Researcher: The target is a TrmH family RNA methyltransferase from Bacteria, possibly one domain of it; enzymes of this family methylate RNA. The binder is an 89-residue minibinder.
Target sequence: MTPQGFFAIIEKPHYDISKAQQVLLIDRVQDPGNLGTLIRTADAAGMDAVIMEKGTTDPYQDKVLRASQGSVFHLPVMTQDLDTFITQ
Starting binder: SRERILEAVEELRRRSPLRVAVSAPDDSLDEPAVERVLDFFDRVIEAIAERVRRTGDPADRRLLEDLREGREAARDAARQGGLIIILRL

Predicted starting complex, target first:
């Protein structure tokens, strides 16, 4: 039996980014390797958050977690409507 | 949705150009937009590479490697239709 028979429901964390100074915004990055690497790079560069448009691949899936080398747990990674976020 | 995001970025650039370190790709030509994102990474990479040459700091060497991998991931993602924006708040 493959691991695909296992399901886990994880509530998304709520983050306060009101003091964020530099953020990475992502839309339509579907490759988990690229997404994970971008998250790792944002963490390494000292960015304050990664914000994704709805429809980008799940940042908490196993492949993204591995590619990010744990960075997905070191800085806020969240999904928001990017055009609204930019204009606020 | 992509066009609304790009419009929001352009509006922010008009109002506060110092707040956008790297802008969204131009939707008229993918290749020029990719180069703009890569130019951001290249400028940071060069700054860190210069610091590595001066200090030899192992943390900076690891940062440099991460930035180079990030650059390639950004290029691959953009060529697959991804949109990558670095925004200073």
């Amino acid at each position: 039996m493959t691991p695909q028979g296992f399901f886990a429901i994880i509530e998304k964390p709520h983050y306060d980014i009101s003091k964020a100074q530099q953020v990475l915004l992502i839309d339509r990055v579907q490759d988990p390797g690229n997404l994970g690497t971008l998250i790792r790079t944002a963490d390494a560069a000292g960015m304050d958050a990664v914000i994704m448009e709805k429809g980008t691949t799940d940042p908490y899936q196993d492949k993204v977690l591995r590619a990010s080398q744990g960075s997905v747990f070191h800085l806020p990674v969240m999904t928001q409507d990017l055009d609204t976020f930019i204009t606020q | 949705s992509r066009e609304r995001i790009l419009e929001a970025v352009e509006e922010l650039r008009r109002r506060s150009p110092l707040r956008v370190a790297v802008s969204a790709p131009d939707d008229s030509l993918d290749e020029p937009a990719v180069e703009r994102v890569l130019d951001f990474f290249d400028r940071v990479i060069e700054a860190i590479a210069e610091r590595v040459r001066r200090t030899g700091d192992p943390a900076d060497r690891r940062l440099l490697e991460d930035l180079r991998e990030g650059r390639e991931a950004a290029r691959d993602a953009a060529r697959q239709g991804g949109l990558i924006i670095i925004l200073r708040l």
Where does the binder sit?

Modeller: It sits on the target's edge strand Q22–D27, flanked by helical residues N34–A45 on one side and L82–T87 on the other. The binder's last strand, L83–L87, pairs with that edge, while its helices 1 and 3 cover the flanks. Structures and binding effects here are all computed; none has been measured.

Researcher: The first design carries V9I and I86D. Binder V9 only brushes target I86, while binder I86 packs against target Q22 and M47. What happens?

Modeller: Predicted affinity is far lower, and the model no longer places the binder with confidence, so the start remains the running best. A likely factor is the charged aspartate replacing a greasy side chain beside M47, though V9I is not tested separately.

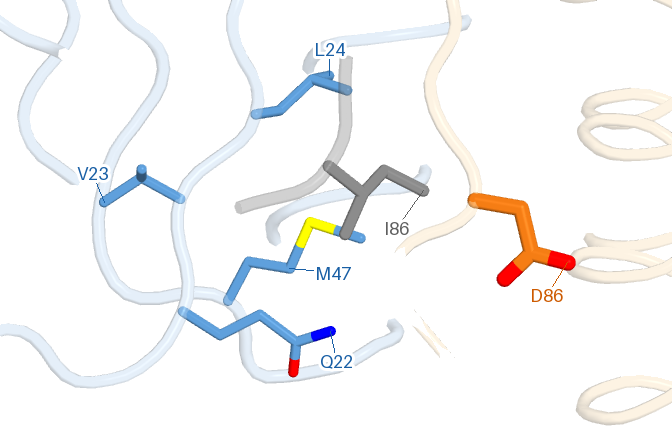
I86D on the binder's last strand, with target residues Q22, V23, L24 and M47; old side chain gray, new one orange, target blue. Throughout, dashed lines are the polar contacts of just the one model drawn; the text goes by what most predictions agree on, which may be fewer bonds.

Researcher: Next is E69R. On helix 3, E69 forms a salt bridge with target R40. What does reversing its charge do?

Modeller: Predicted affinity is essentially unchanged, and the running best stays. R69 loses the salt bridge and lies loosely near target T37 and Q69. Binder D66 still pairs with R40 and now packs against it too, which may offset the loss.

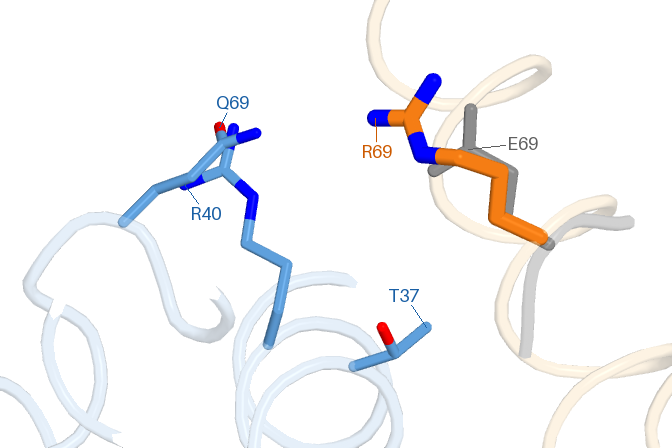
E69R on helix 3, with target residues T37, R40 and Q69.

Researcher: This design combines I5Q, V9L, L83Y and L89A. I5 packs on target D27, E53, L82 and D83, and V9 grazes I86. L83 packs on D27, L89 on A20, Q21 and V23, and both pair through their backbones, with D27 and Q21. How does it fare?

Modeller: The modelled interface deteriorates severely, without a reliable pose, so the running best is kept. I5Q puts a polar side chain among nonpolar contacts and L89A trims another, but the four mutations cannot be told apart.

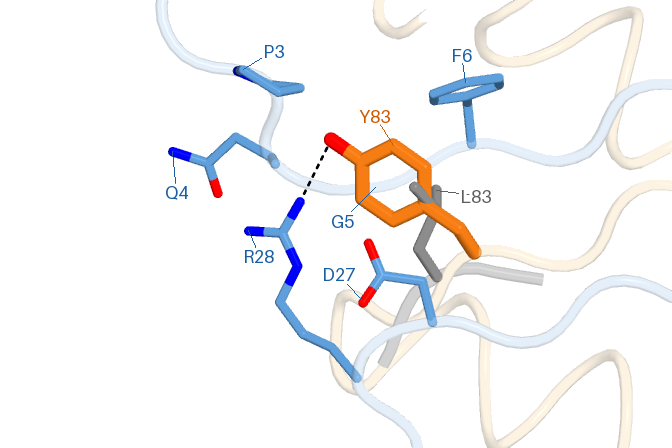
L83Y on the binder's last strand, with target residues P3, Q4, G5, F6, D27 and R28.

Researcher: A74I stands alone. A74, on helix 3, lightly touches target L38. Does a larger side chain matter?

Modeller: It is expected to enhance affinity, and A74I joins the running best. I74 now packs on L38, probably because it offers more nonpolar surface. Nearby, binder F41 gains contact with target A45 and M47, and V44 with A45. D66 gives up a backbone hydrogen bond to T41, and A73 its packing on N34.

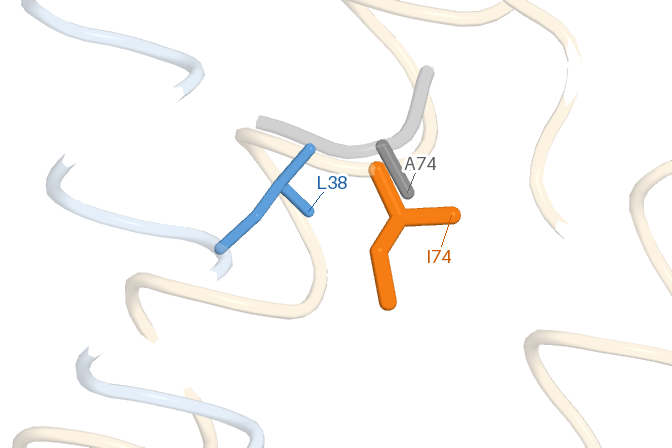
A74I on helix 3, with target residue L38.

Researcher: On that background come A78V and L89R. A78 has no steady target contact; L89 packs on target A20, Q21 and V23 and pairs with Q21 through its backbone. What changes?

Modeller: Predicted affinity is higher, and both mutations are carried forward. R89 keeps the backbone pairing but drops the packing, and L87 no longer packs on V23. Elsewhere, binder R2 gains a salt bridge with target D27, a plausible contributor. Neither mutation can claim the credit alone.

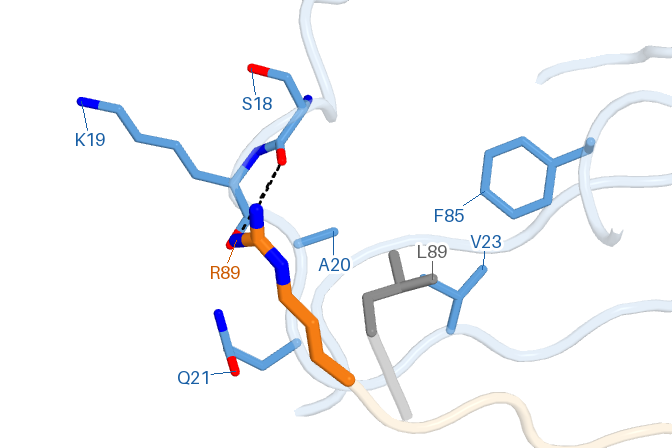
L89R at the binder's C-terminus, with target residues S18, K19, A20, Q21, V23 and F85.

Researcher: L63I and A77P both fall on helix 3. L63 packs on target A44, and A77 on V29. What does the pair do?

Modeller: It is expected to reduce affinity, so the running best stands. I63 still packs on A44, and P77 even adds N34 and L38 to V29, while A73 loses T37. Proline fits poorly within a helix, which may outweigh the added contacts, but the pair is not separated.

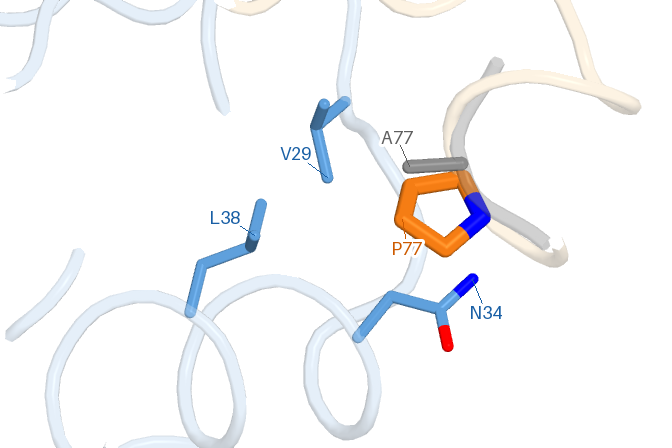
A77P on helix 3, with target residues V29, N34 and L38.

Researcher: Now F41N with R88N. F41, on helix 2, packs on target T41, A45 and M47; R88 lies loosely by Q21 and Q22. Where does this land?

Modeller: The modelled interface deteriorates sharply, and neither mutation is kept. N41 only skims T41, while N88 sits much as R88 did. F40 picks up A45, and L67 trades A45 for T41. Losing a large aromatic side chain beside A45 and M47 is the likelier cause, though not an isolated one.

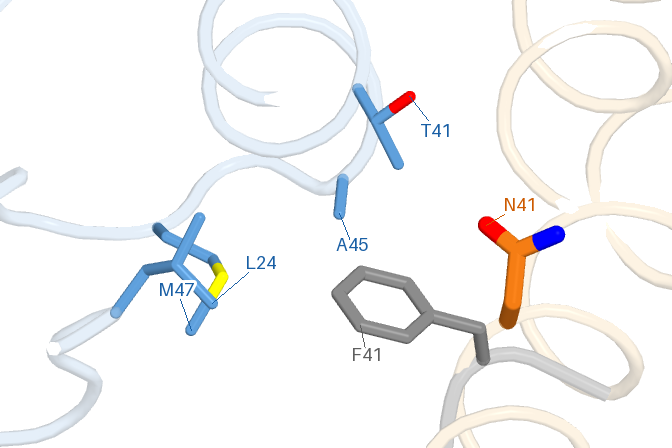
F41N on helix 2, with target residues L24, T41, A45 and M47.

Researcher: Four mutations follow: L12A, F41Y, L63A and L87A. L12 packs on target I86, F41 on T41, A45 and M47, and L63 on A44. L87 packs on L25 and F85 and pairs with V23 through its backbone. What is the result?

Modeller: Predicted affinity is much lower, and the running best is unchanged. A12 and A63 merely graze their old partners, Y41 keeps only T41, and A87 retains just its backbone bond. R2 also loses D27 and R28. The likely problem is lost nonpolar surface overall, with no single culprit identifiable.

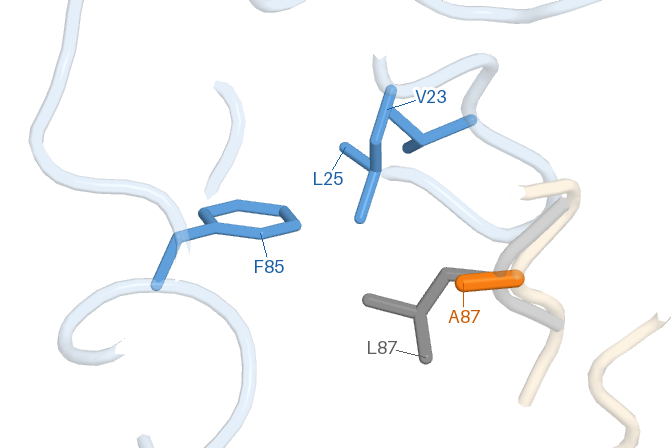
L87A on the binder's last strand, with target residues V23, L25 and F85.

Researcher: This design has S23A, E31R, E35Q and I74A. The first three positions have no steady target contact; I74 packs on L38. How does it compare?

Modeller: It is expected to reduce affinity greatly, so I74 stays. A74 slips back to a light touch on L38, F41 loses A45 and M47, and V44 loses A45. A73 gains N34 and L38, and D66 regains its backbone bond to T41. The smaller side chain at 74 is a reasonable suspect, since A74I alone does the reverse, but three other mutations came along.

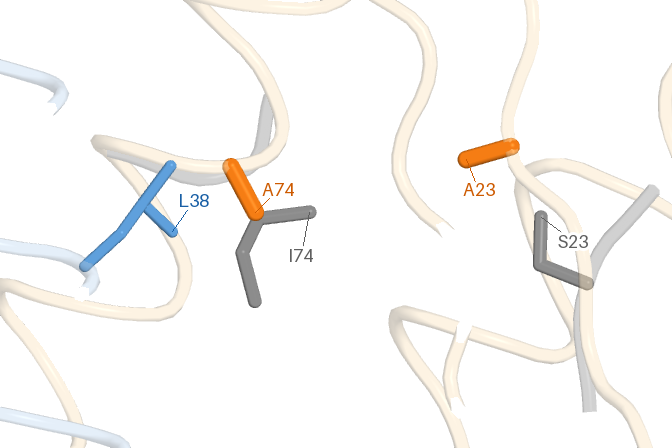
I74A on helix 3 and S23A, with target residue L38.

Researcher: I48R is a single mutation on helix 2, where I48 has no steady target contact. Does a charge there matter?

Modeller: Hardly: predicted affinity is about level, and the running best keeps I48. R48 comes only loosely near target A44, consistent with a position at the margin of the interface.

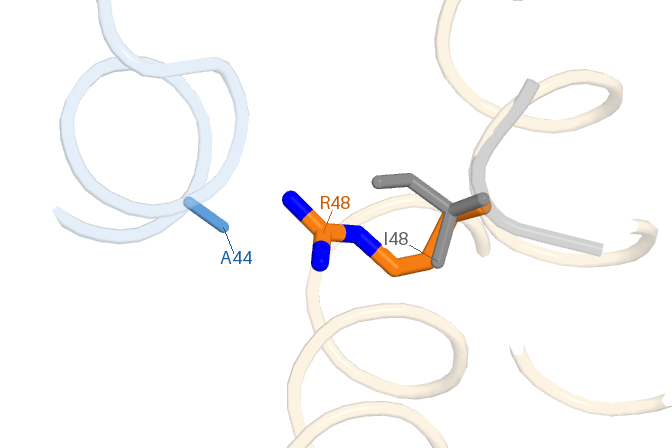
I48R on helix 2, with target residue A44.

Researcher: I74V and R89H come together. I74 packs on L38, and R89 pairs with Q21 through its backbone. What then?

Modeller: The modelled interface is far worse, and both mutations are dropped. V74 touches L38 only lightly, while A73 moves onto it. H89 keeps the backbone pairing and adds packing on Q21. Valine's smaller size may leave L38 less well covered, but a share for R89H cannot be excluded.

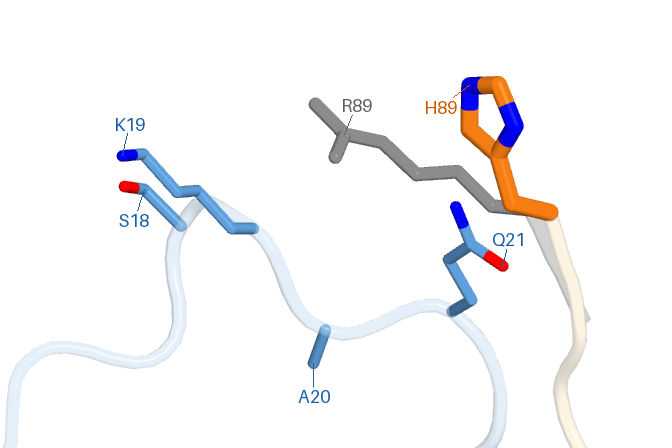
R89H at the binder's C-terminus, with target residues S18, K19, A20 and Q21.

Researcher: L67Y is on its own. L67, on helix 3, packs on target A44 and A45. Can tyrosine replace it?

Modeller: Predicted affinity drops steeply, leaving the running best in place. Y67 packs on T41 instead of the two alanines. F41 gains L24, and D76 gains a hydrogen bond to N34, yet neither compensates. Tyrosine is probably too bulky and polar for this spot.

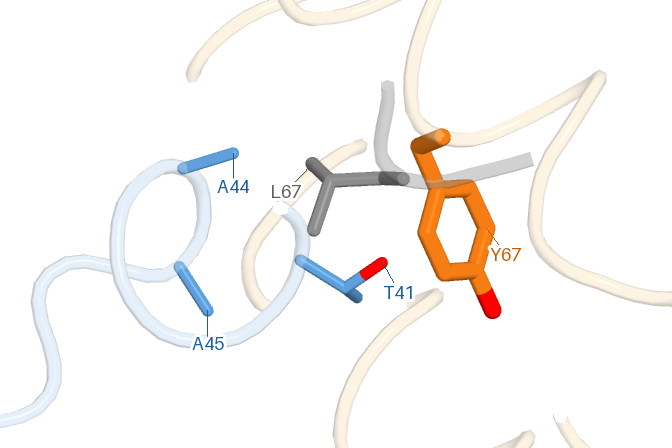
L67Y on helix 3, with target residues T41, A44 and A45.

Researcher: Next, I5L, L67F, E69D and L87F. I5 packs on target D27, E53 and L82; L67 on A44 and A45; E69 bridges to R40. L87 packs on L25 and F85 and pairs with V23 through its backbone. Do these similar side chains serve?

Modeller: Not by this prediction: affinity is expected to fall heavily, and the running best holds. The whole pose shifts. L5 swaps D27 and E53 for D83 and I86, F67 keeps only A45, D69 still bridges to R40, and F87 adds I86. F41 loses A45, F40 loses Q22 and A8 loses I86. Altered side-chain size may upset the fit, but which mutation does so is unclear.

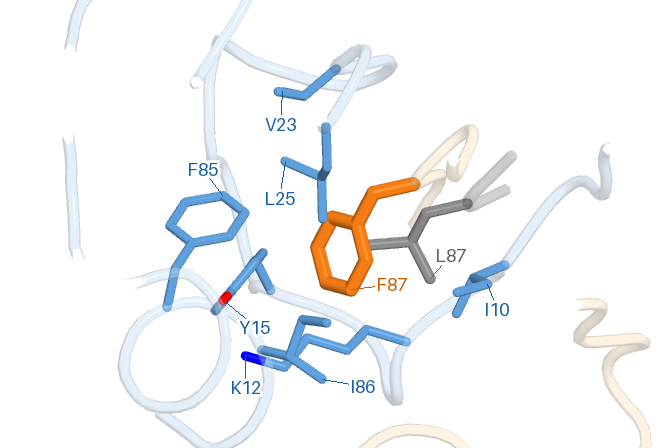
L87F on the binder's last strand, with target residues I10, K12, Y15, V23, L25, F85 and I86.

Researcher: L63R tests one position alone. L63 packs on target A44. What does arginine do?

Modeller: Predicted affinity barely moves, so L63 remains in the running best. R63 still packs on A44, perhaps through the nonpolar part of its long side chain.

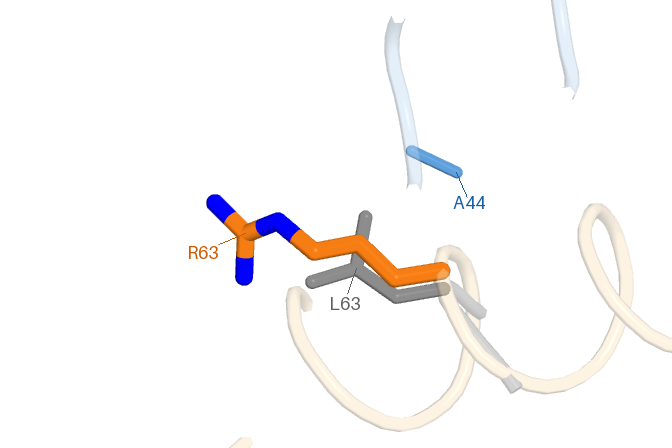
L63R on helix 3, with target residue A44.

Researcher: P32A and R36A lie away from the target, with no steady contact at either position. Are they neutral?

Modeller: No, predicted affinity is lower, and the running best is retained. Neither alanine reaches the target. The one recorded change is that R2 loses its salt bridge with D27, and the contacts do not show why distant mutations would cause that.

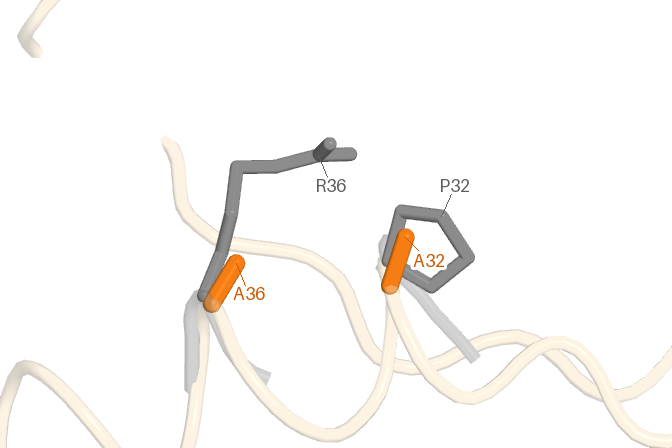
P32A and R36A, which lie too far from the target for any of its residues to appear.

Researcher: This design has S16A, V22A, S23A and R88I. The first three positions lack steady target contact, and R88 lies loosely by Q21 and Q22. What is the effect?

Modeller: The modelled interface improves, and all four mutations enter the running best. I88 only skims Q21. Elsewhere, the R2 side chain gains a hydrogen bond to the backbone of D27, I5 packs on D83, and R89 packs on F85. Those gains may explain the result, but how the four mutations produce them is not evident.

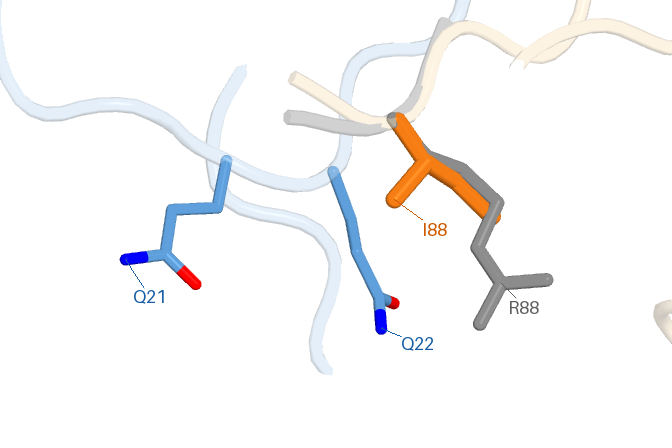
R88I on the binder's last strand, with target residues Q21 and Q22.

Researcher: Which design is best overall?

Modeller: This one, with predicted affinity far higher than the start's. It carries S16A, V22A, S23A, A74I, A78V, R88I and L89R.
Final binder: SRERILEAVEELRRRAPLRVAAAAPDDSLDEPAVERVLDFFDRVIEAIAERVRRTGDPADRRLLEDLREGREAIRDAVRQGGLIIILIR

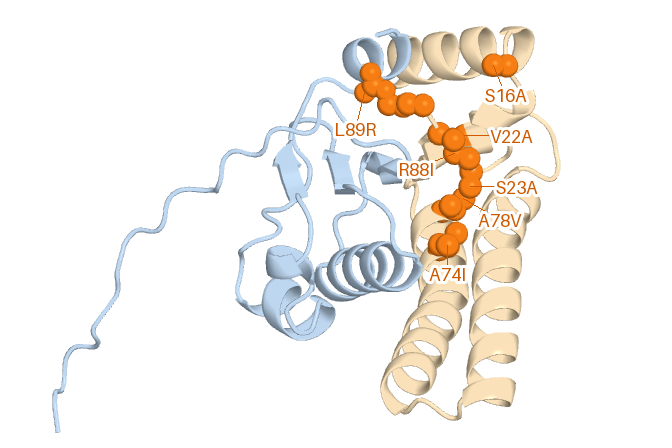
The whole final complex, target pale blue and binder pale orange, with the side chains that differ from the start as orange spheres.

Researcher: So what does this target want from a binder?

Modeller: The predictions favor a strand that pairs with the target's edge from Q21 to D27, with nonpolar side chains at 83, 85 and 87. Position 86 also seems to want one, facing M47, and a charge there is best avoided.

On helix 3, they favor isoleucine at 74 over L38: adding it alone helps, and both designs that shrink it fare far worse, though in company. Leucine suits 67, against A44 and A45; tyrosine alone is costly. Position 63 is more forgiving, since arginine matches leucine. At 69, the salt bridge to R40 looks dispensable while D66 still provides one. Proline at 77 is a risk.

On helix 2, phenylalanine at 41 appears valuable against A45 and M47, as both replacements sit in much weaker designs. On helix 1, nonpolar side chains at 5, 8 and 12 meet L82, D83 and I86, and R2 suits acidic D27. Position 89 accepts arginine, at least alongside A78V.

Finally, missing contact does not make a position free to change: P32A with R36A lowers predicted affinity, while the last four mutations, mostly away from the target, raise it.